The target is an ESAT-6-like protein from Actinomycetes.

Target sequence: MSERGLVVHQGSLSSMETALADATTAITQQIDELLEEVERLTPSWEESSESHAAHLEHQQKLRDGVKQLTDALDQVTQKLATYREDAREIEVENVAIVN

Starting binder sequence: SPSLAEQYFLQTKSLIESLIKEHPKVKEDLEKLLEKLKQIYGQFQKWEAVLAIGGDDAPELAEISQEKMTEIMEEIFMPVKSVEINLN

Modelled complex:
Amino acid sequence: MSERGLVVHQGSLSSMETALADATTAITQQIDELLEEVERLTPSWEESSESHAAHLEHQQKLRDGVKQLTDALDQVTQKLATYREDAREIEVENVAIVN
Amino acid sequence: SPSLAEQYFLQTKSLIESLIKEHPKVKEDLEKLLEKLKQIYGQFQKWEAVLAIGGDDAPELAEISQEKMTEIMEEIFMPVKSVEINLN
């Protein structure tokens, strides 16, 4: 029917895709930097195998959670890019009809 | 009313703030830790706004992303708790 909504969406979709791509880069770095500060504050976590092992396990769970988030954000970004591509194809077809 | 992600953020923030008061010798490092926590939460707030718009087009993925952000805010508490244990 009306393609007005598709045209308005293209600029916004591109901005959202950029924001999501920047987010996946930023969160990994921010988590690494947080864990670096934790390491600075726990410099002689020696032998206590149970507490140190638990700490390392929680670090791994955090890194795995970040991976799952960035994967989900990447999927949202891909969906938005597909939607934008479909909208562009409709626009190109409309221009071709006029010509 | 605060979301679960905000509740976890405030819990961890409160823990770091109490450590700053109790451990002046490592105040600078604790303040850096607090600043990184705030940066992460601020980034999540920006993403929530973007996902609210994009979620109309991909609602199940937006919901999964919001769940993962909440889980990350919850999971950050444990490394910070390890700092408290090591300082005390």

All structures and binding outcomes here are computed predictions, and none has been measured in an experiment.

## Step 1: P79I

Pro79, in the binder's third helix, rests against target Leu35. Is the P79I variant predicted to gain or lose affinity?

It loses a great deal of predicted affinity, and the starting design stays. The variant cannot be placed reliably on the target, so no contacts explain the loss.

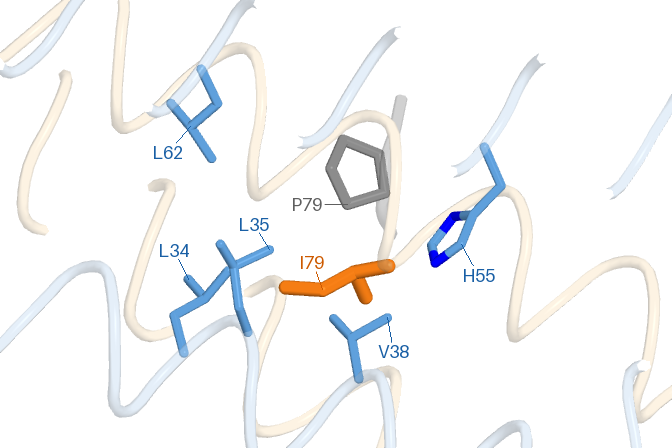
P79I laid onto the earlier design's pose, with the old side chain gray, the new one orange and target Leu34, Leu35, Val38, His55 and Leu62 blue. Dashes in these pictures mark polar contacts in a single prediction; the text goes by what most predictions agree on, which may be fewer bonds.

## Step 2: L37I

Leu37, in the binder's second helix, only grazes target Leu34. Is the design expected to bind worse after L37I?

Yes, predicted binding is worse, so leucine stays. Ile37 sits more firmly against target Leu34, which shows that closer contact need not help. Its branch near the backbone may fit this helix less well.

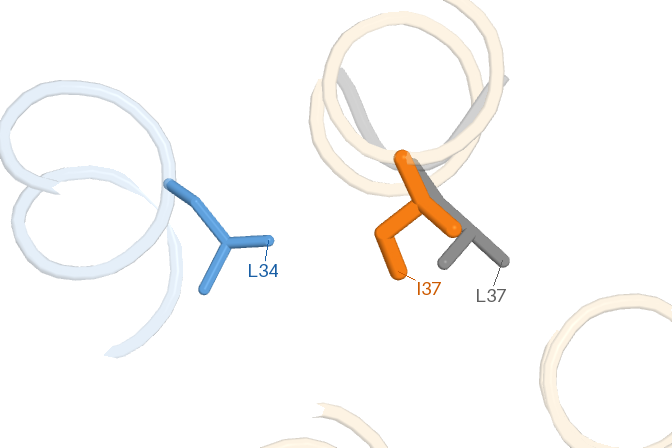
L37I beside target Leu34.

## Step 3: D29E

Asp29, in the binder's second helix, touches target Leu41 and lies near the like charge of Glu37. True or false: the D29E variant is predicted to bind less tightly than the starting design.

True, by a wide margin, and the substitution is dropped. No dependable binding arrangement emerges, and since both side chains are negative, charge alone does not explain the result.

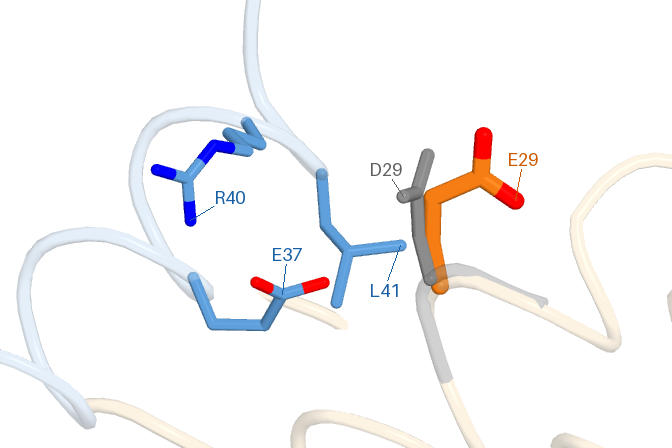
D29E with target Glu37, Arg40 and Leu41.

## Step 4: Q43F

Gln43, in the binder's second helix, brushes target Ala23, Ala26 and Gln30. Does Q43F raise or lower predicted affinity?

It lowers it sharply, so glutamine stays. Phe43 lies against target Ala26 and Gln30, but binder Asp57, Ala58 and Leu61 lose contact with target Tyr83, Lys79 and Gln75, respectively. The bulky ring may shift the binder, at a cost that new contacts elsewhere do not repay.

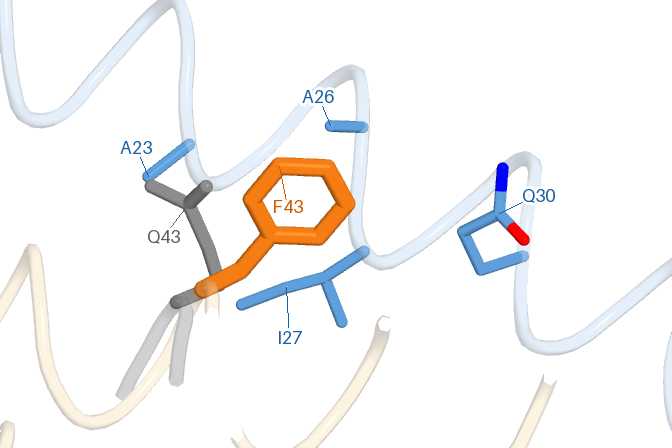
Q43F with target Ala23, Ala26, Ile27 and Gln30.

## Step 5: G54V

Gly54, late in the binder's second helix, hardly reaches target Met16 and Leu80. Does G54V make this a worse binder in the prediction?

No, it is predicted to bind better, and G54V is carried forward. Val54 meets target Leu80, probably filling nonpolar space that glycine leaves empty. Farther away, binder Glu75 gains contact with target His58 and Leu62, while binder Ser82 loses its hydrogen bond to target His55.

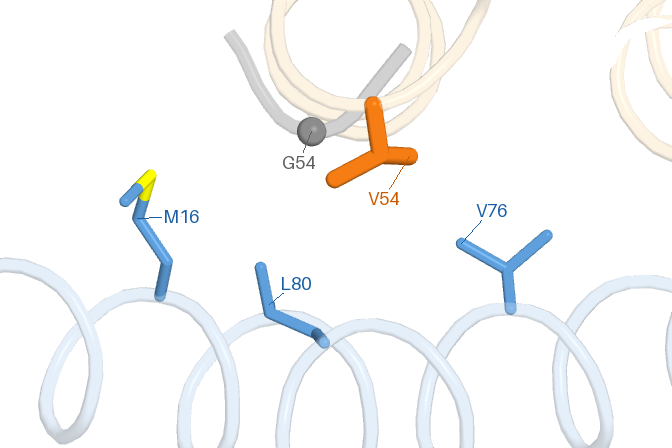
G54V with target Met16, Val76 and Leu80.

## Step 6: L33F

Leu33, in the binder's second helix, contacts target Leu34, Glu37 and Leu41. True or false: the L33F variant is expected to bind less tightly than the best design so far.

True, predicted binding is far weaker, and leucine stays. Phe33 trades target Leu41 for Val38, and binder Asn86 loses a hydrogen bond to the backbone of target Leu41. In this sequence, the larger ring may unsettle the neighboring packing.

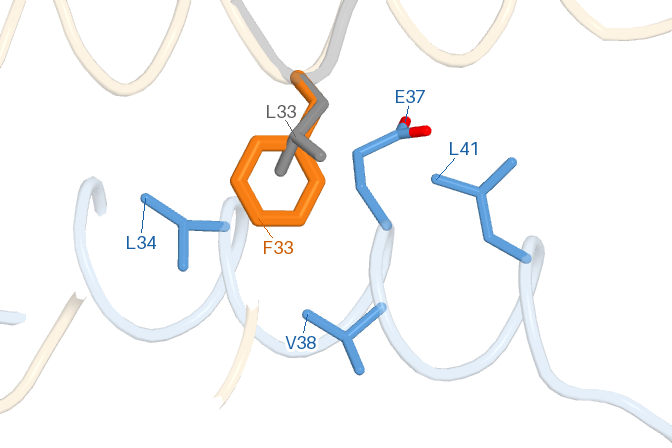
L33F with target Leu34, Glu37, Val38 and Leu41.

## Step 7: K36D

Lys36, in the binder's second helix, lies along target Glu33 and Leu34 and forms a salt bridge with that glutamate. Does the K36D variant gain or lose computed affinity?

It suffers a large computed loss, so lysine stays. Asp36 merely skims target Glu37. The likely cause is that a short, negative side chain gives up both the salt bridge and the packing while facing an acidic patch.

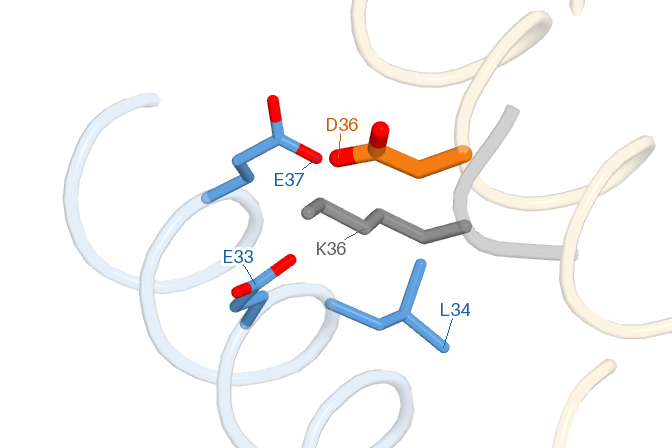
K36D with target Glu33, Leu34 and Glu37.

## Step 8: A58L

Ala58, in the loop between the binder's second and third helices, touches target Lys79. Is modelled binding worse after A58L?

No, it is better, and A58L joins G54V. Leu58 reaches target Val76 as well as Lys79, and binder Val54 now meets target Met16. The longer side chain probably extends the hydrophobic patch at this end of the interface.

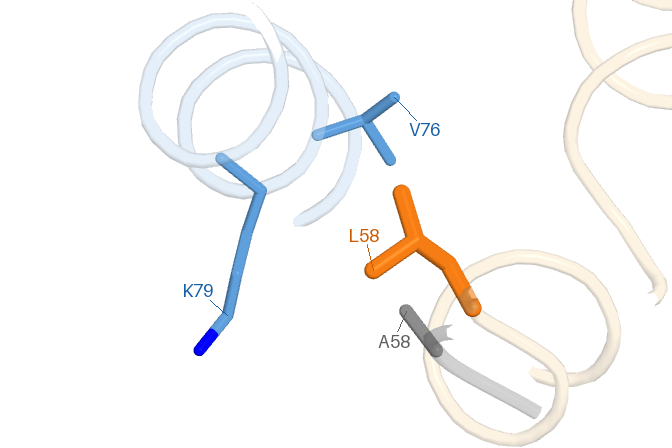
A58L with target Val76 and Lys79.

## Step 9: P79I

In the G54V/A58L design, binder Pro79 touches target Leu35 and Val38. True or false: adding P79I is predicted to loosen binding.

False; predicted binding is tighter, and P79I is kept. Ile79 nestles among target Val38, His58, Gln59 and Leu62, plausibly filling the space better than proline. The same substitution is very costly in step 1, so its effect depends on the rest of the binder. Perhaps Val54 and Leu58 anchor the binder well enough to accommodate it.

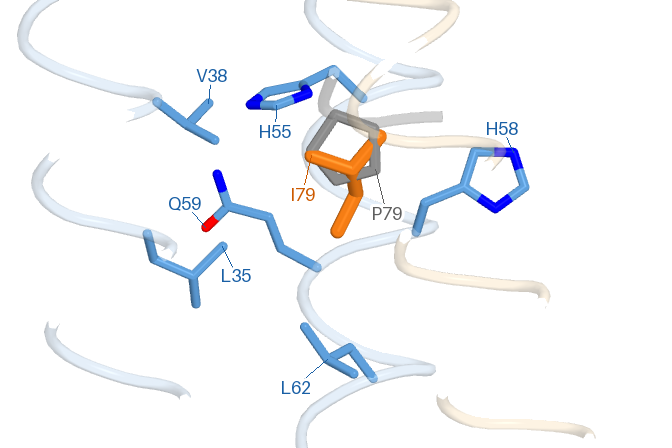
P79I with target Leu35, Val38, His55, His58, Gln59 and Leu62.

## Step 10: N86Y

Asn86, near the end of the binder's third helix, meets target loop residues Thr42 and Trp45. Is N86Y expected to gain or lose affinity?

Neither; predicted affinity is about unchanged, and asparagine stays. Tyr86 adds contact with target Pro43 and Ser44, including a hydrogen bond to the latter's backbone. Such additions at the rim may do little more than replace interactions with water.

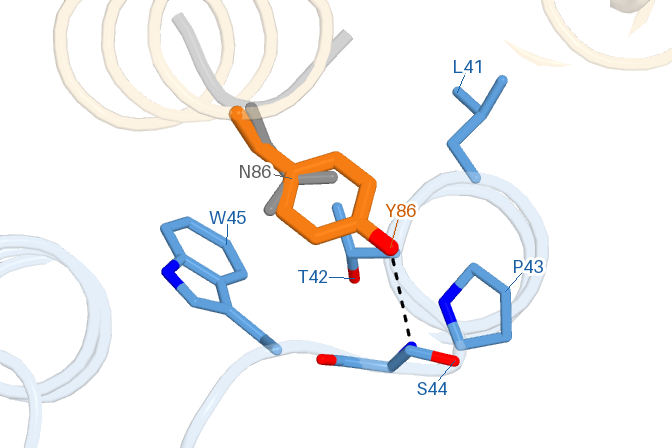
N86Y with target Leu41, Thr42, Pro43, Ser44 and Trp45.

## Step 11: D29K/I64E/I72V

Binder Asp29 lies by target Glu37 and Leu41. In the binder's third helix, Ile64 grazes target Ala72, and Ile72 contacts target Leu62, Gly65, Val66 and Leu69. Is D29K/I64E/I72V predicted to bind worse than the best design so far?

No, predicted binding is about the same, and the set is not kept. Lys29 removes the like-charge pairing and hydrogen-bonds to the backbone of target Arg40. Glu64 settles against target Ala72, while Val72 falls short of target Leu69. Gains and losses may cancel, but the separate effects are unknown.

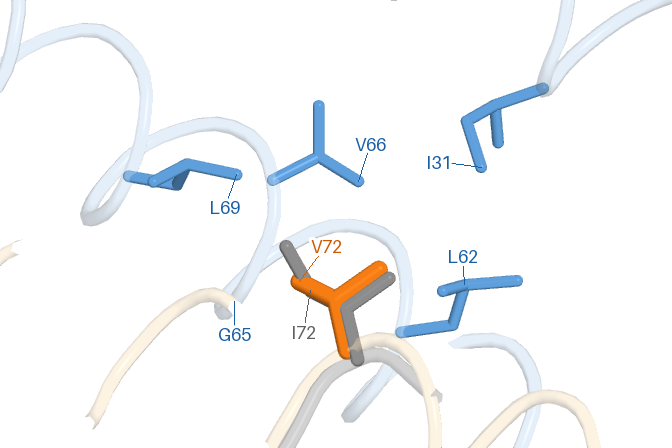
I72V with target Ile31, Leu62, Gly65, Val66 and Leu69.

## Step 12: L33F/L51M/N86V

Binder Leu33 contacts target Leu34, Glu37 and Leu41, and binder Asn86 meets target Thr42 and Trp45. Leu51, in the binder's second helix, brushes target Leu73 and Val76. True or false: L33F/L51M/N86V weakens computed binding.

False; computed binding is roughly equal, and none is carried forward. Phe33 again trades target Leu41 for Val38, Met51 rests on target Val76, and Val86 keeps the loop contacts. The heavy cost seen in step 6 is absent, possibly because of the accompanying substitutions or those kept since.

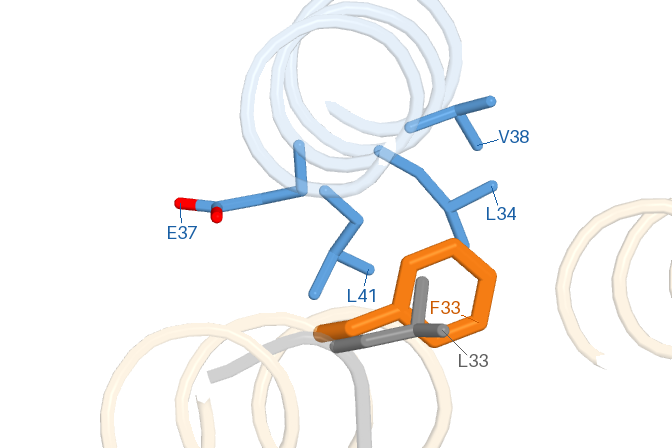
L33F with target Leu34, Glu37, Val38 and Leu41.

## Step 13: Q43K

Binder Gln43 now lightly touches target Ala19, Ala23, Ala26 and Gln30. Does Q43K raise or lower modelled affinity?

Neither; it hardly moves, and glutamine stays. Lys43 lies along target Ala23 and Gln30. A flexible, polar side chain seems easier to accommodate here than the rigid ring of step 4.

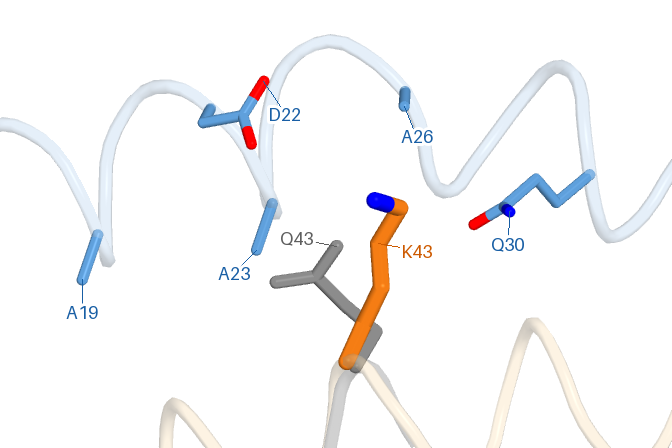
Q43K with target Ala19, Asp22, Ala23, Ala26 and Gln30.

## Step 14: F44M

Phe44, in the binder's second helix, sits against target Ile27 and Leu69. Is the design expected to bind worse after F44M?

No, predicted binding is much the same, and phenylalanine stays. Met44 makes no consistent contact with the target, which suggests that the ring's contacts contribute little.

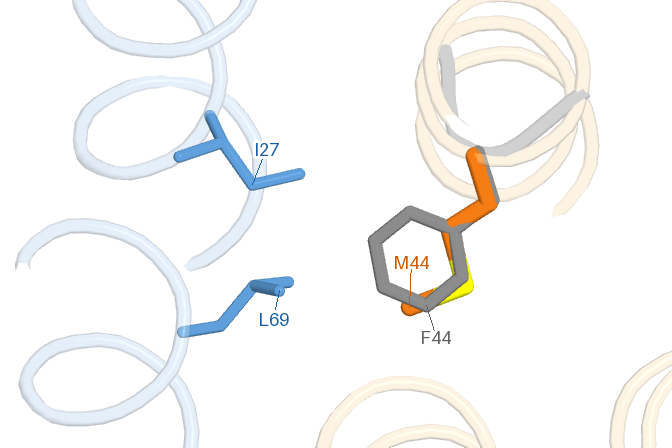
F44M with target Ile27 and Leu69.

## Step 15: F44I

Binder Phe44, still against target Ile27 and Leu69, now gives way to a branched side chain. True or false: the F44I variant is predicted to bind less tightly.

False; predicted binding is roughly equal, and F44I is not kept. Ile44 also lacks a lasting target contact, while binder Gln43 moves against target Ile27 and Gln30. Neighboring residues probably hold this region without the ring.

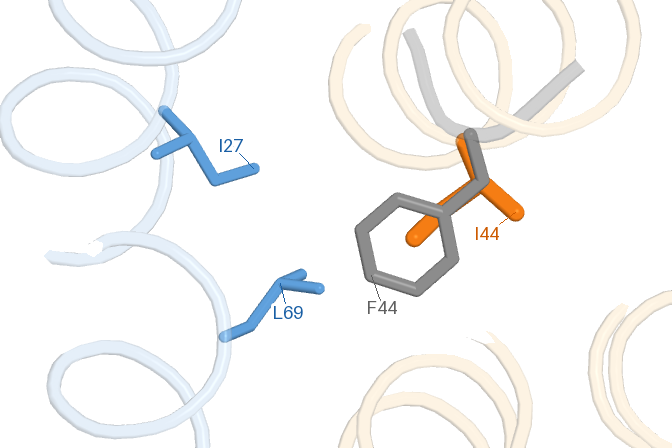
F44I with target Ile27 and Leu69.

## Step 16: D29E/L37V/W47V

Along the binder's second helix, Asp29 lies by target Glu37 and Leu41, Leu37 grazes target Leu34, and Trp47 spans target Leu20, Ala23, Ile27, Leu69 and Leu73. Does D29E/L37V/W47V gain or lose predicted affinity?

It gains predicted affinity, and all three are kept. Glu29 forms a salt bridge with target Arg40, though it remains near target Glu37. Val37 still only skims target Leu34, and Val47 retains target Leu20 and Leu73. Binder Gln39 gains contact with target Gln30, and binder Gln43 with target Ala26 and Ile27.

The salt bridge may help, and removing the bulky tryptophan may let the helix settle closer. No single substitution can take the credit, and D29E alone fares very poorly in the starting design.

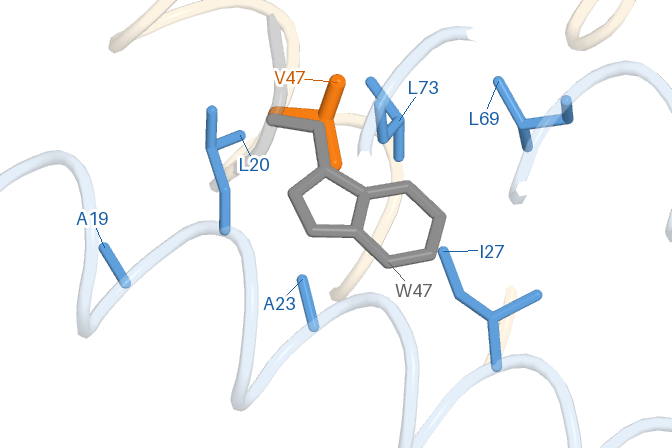
W47V with target Ala19, Leu20, Ala23, Ile27, Leu69 and Leu73.

## Step 17: L61R

Leu61, early in the binder's third helix, contacts target Ala72, Gln75 and Val76. Is computed binding worse after L61R?

No, it is about the same, and leucine stays. Arg61 still lies against target Gln75 and Val76, and its new hydrogen bond to that glutamine may offset the lost contact with target Ala72.

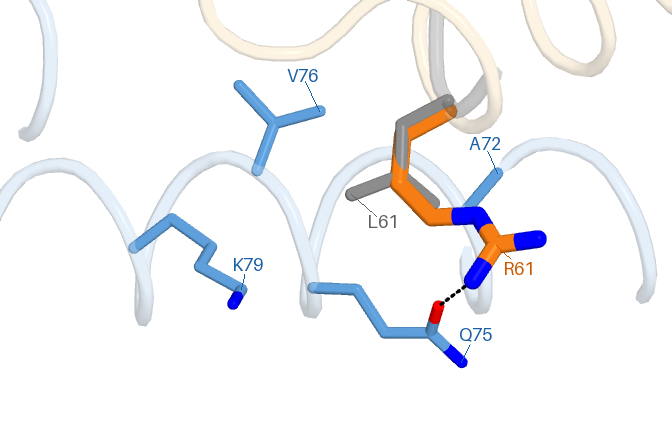
L61R with target Ala72, Gln75, Val76 and Lys79.

## What the predictions favor

The best design overall comes from step 16. It carries D29E/L37V/W47V/G54V/A58L/P79I and is predicted to bind far better than the starting design.

Final binder sequence: SPSLAEQYFLQTKSLIESLIKEHPKVKEELEKLLEKVKQIYGQFQKVEAVLAIVGDDLPELAEISQEKMTEIMEEIFMIVKSVEINLN

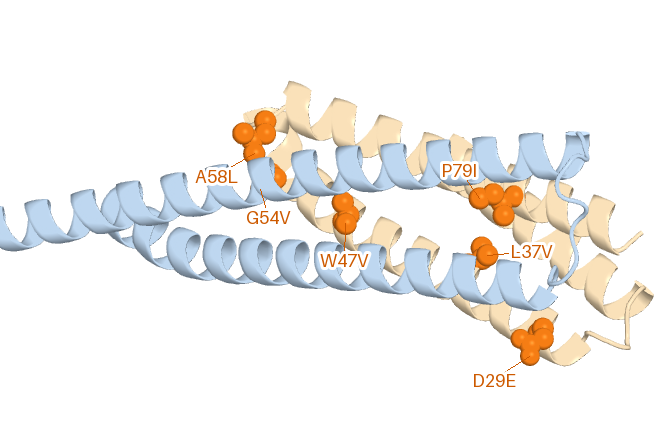
The whole final complex, with the target pale blue, the binder pale orange and the side chains that differ from the start as orange spheres.

The predictions favor a long hydrophobic face built from two binder helices. The clearest gains come from aliphatic side chains: Val54 against target Met16 and Leu80, Leu58 against target Val76 and Lys79, and, with those present, Ile79 between target Val38 and Leu62. Binder Leu33, Ile40, Val47, Val50, Ile72, Ile76 and Val83 fill out this face, though most are not tested individually.

Along the edge, the predictions favor complementary charge. Binder Lys36 pairs with target Glu33, and binder Glu29 with target Arg40, although Glu29 is favored only in combination. Binder position 43 suits a flexible polar residue, while positions 44, 61 and 86 tolerate the replacements tried without a clear gain.

The predictions argue against aspartate at binder position 36, phenylalanine at 43 and, as lone substitutions, isoleucine at 37 or phenylalanine at 33. Extra contact does not reliably improve predicted binding, and substitutions at binder positions 29, 33 and 79 need to be judged in the sequence that will carry them.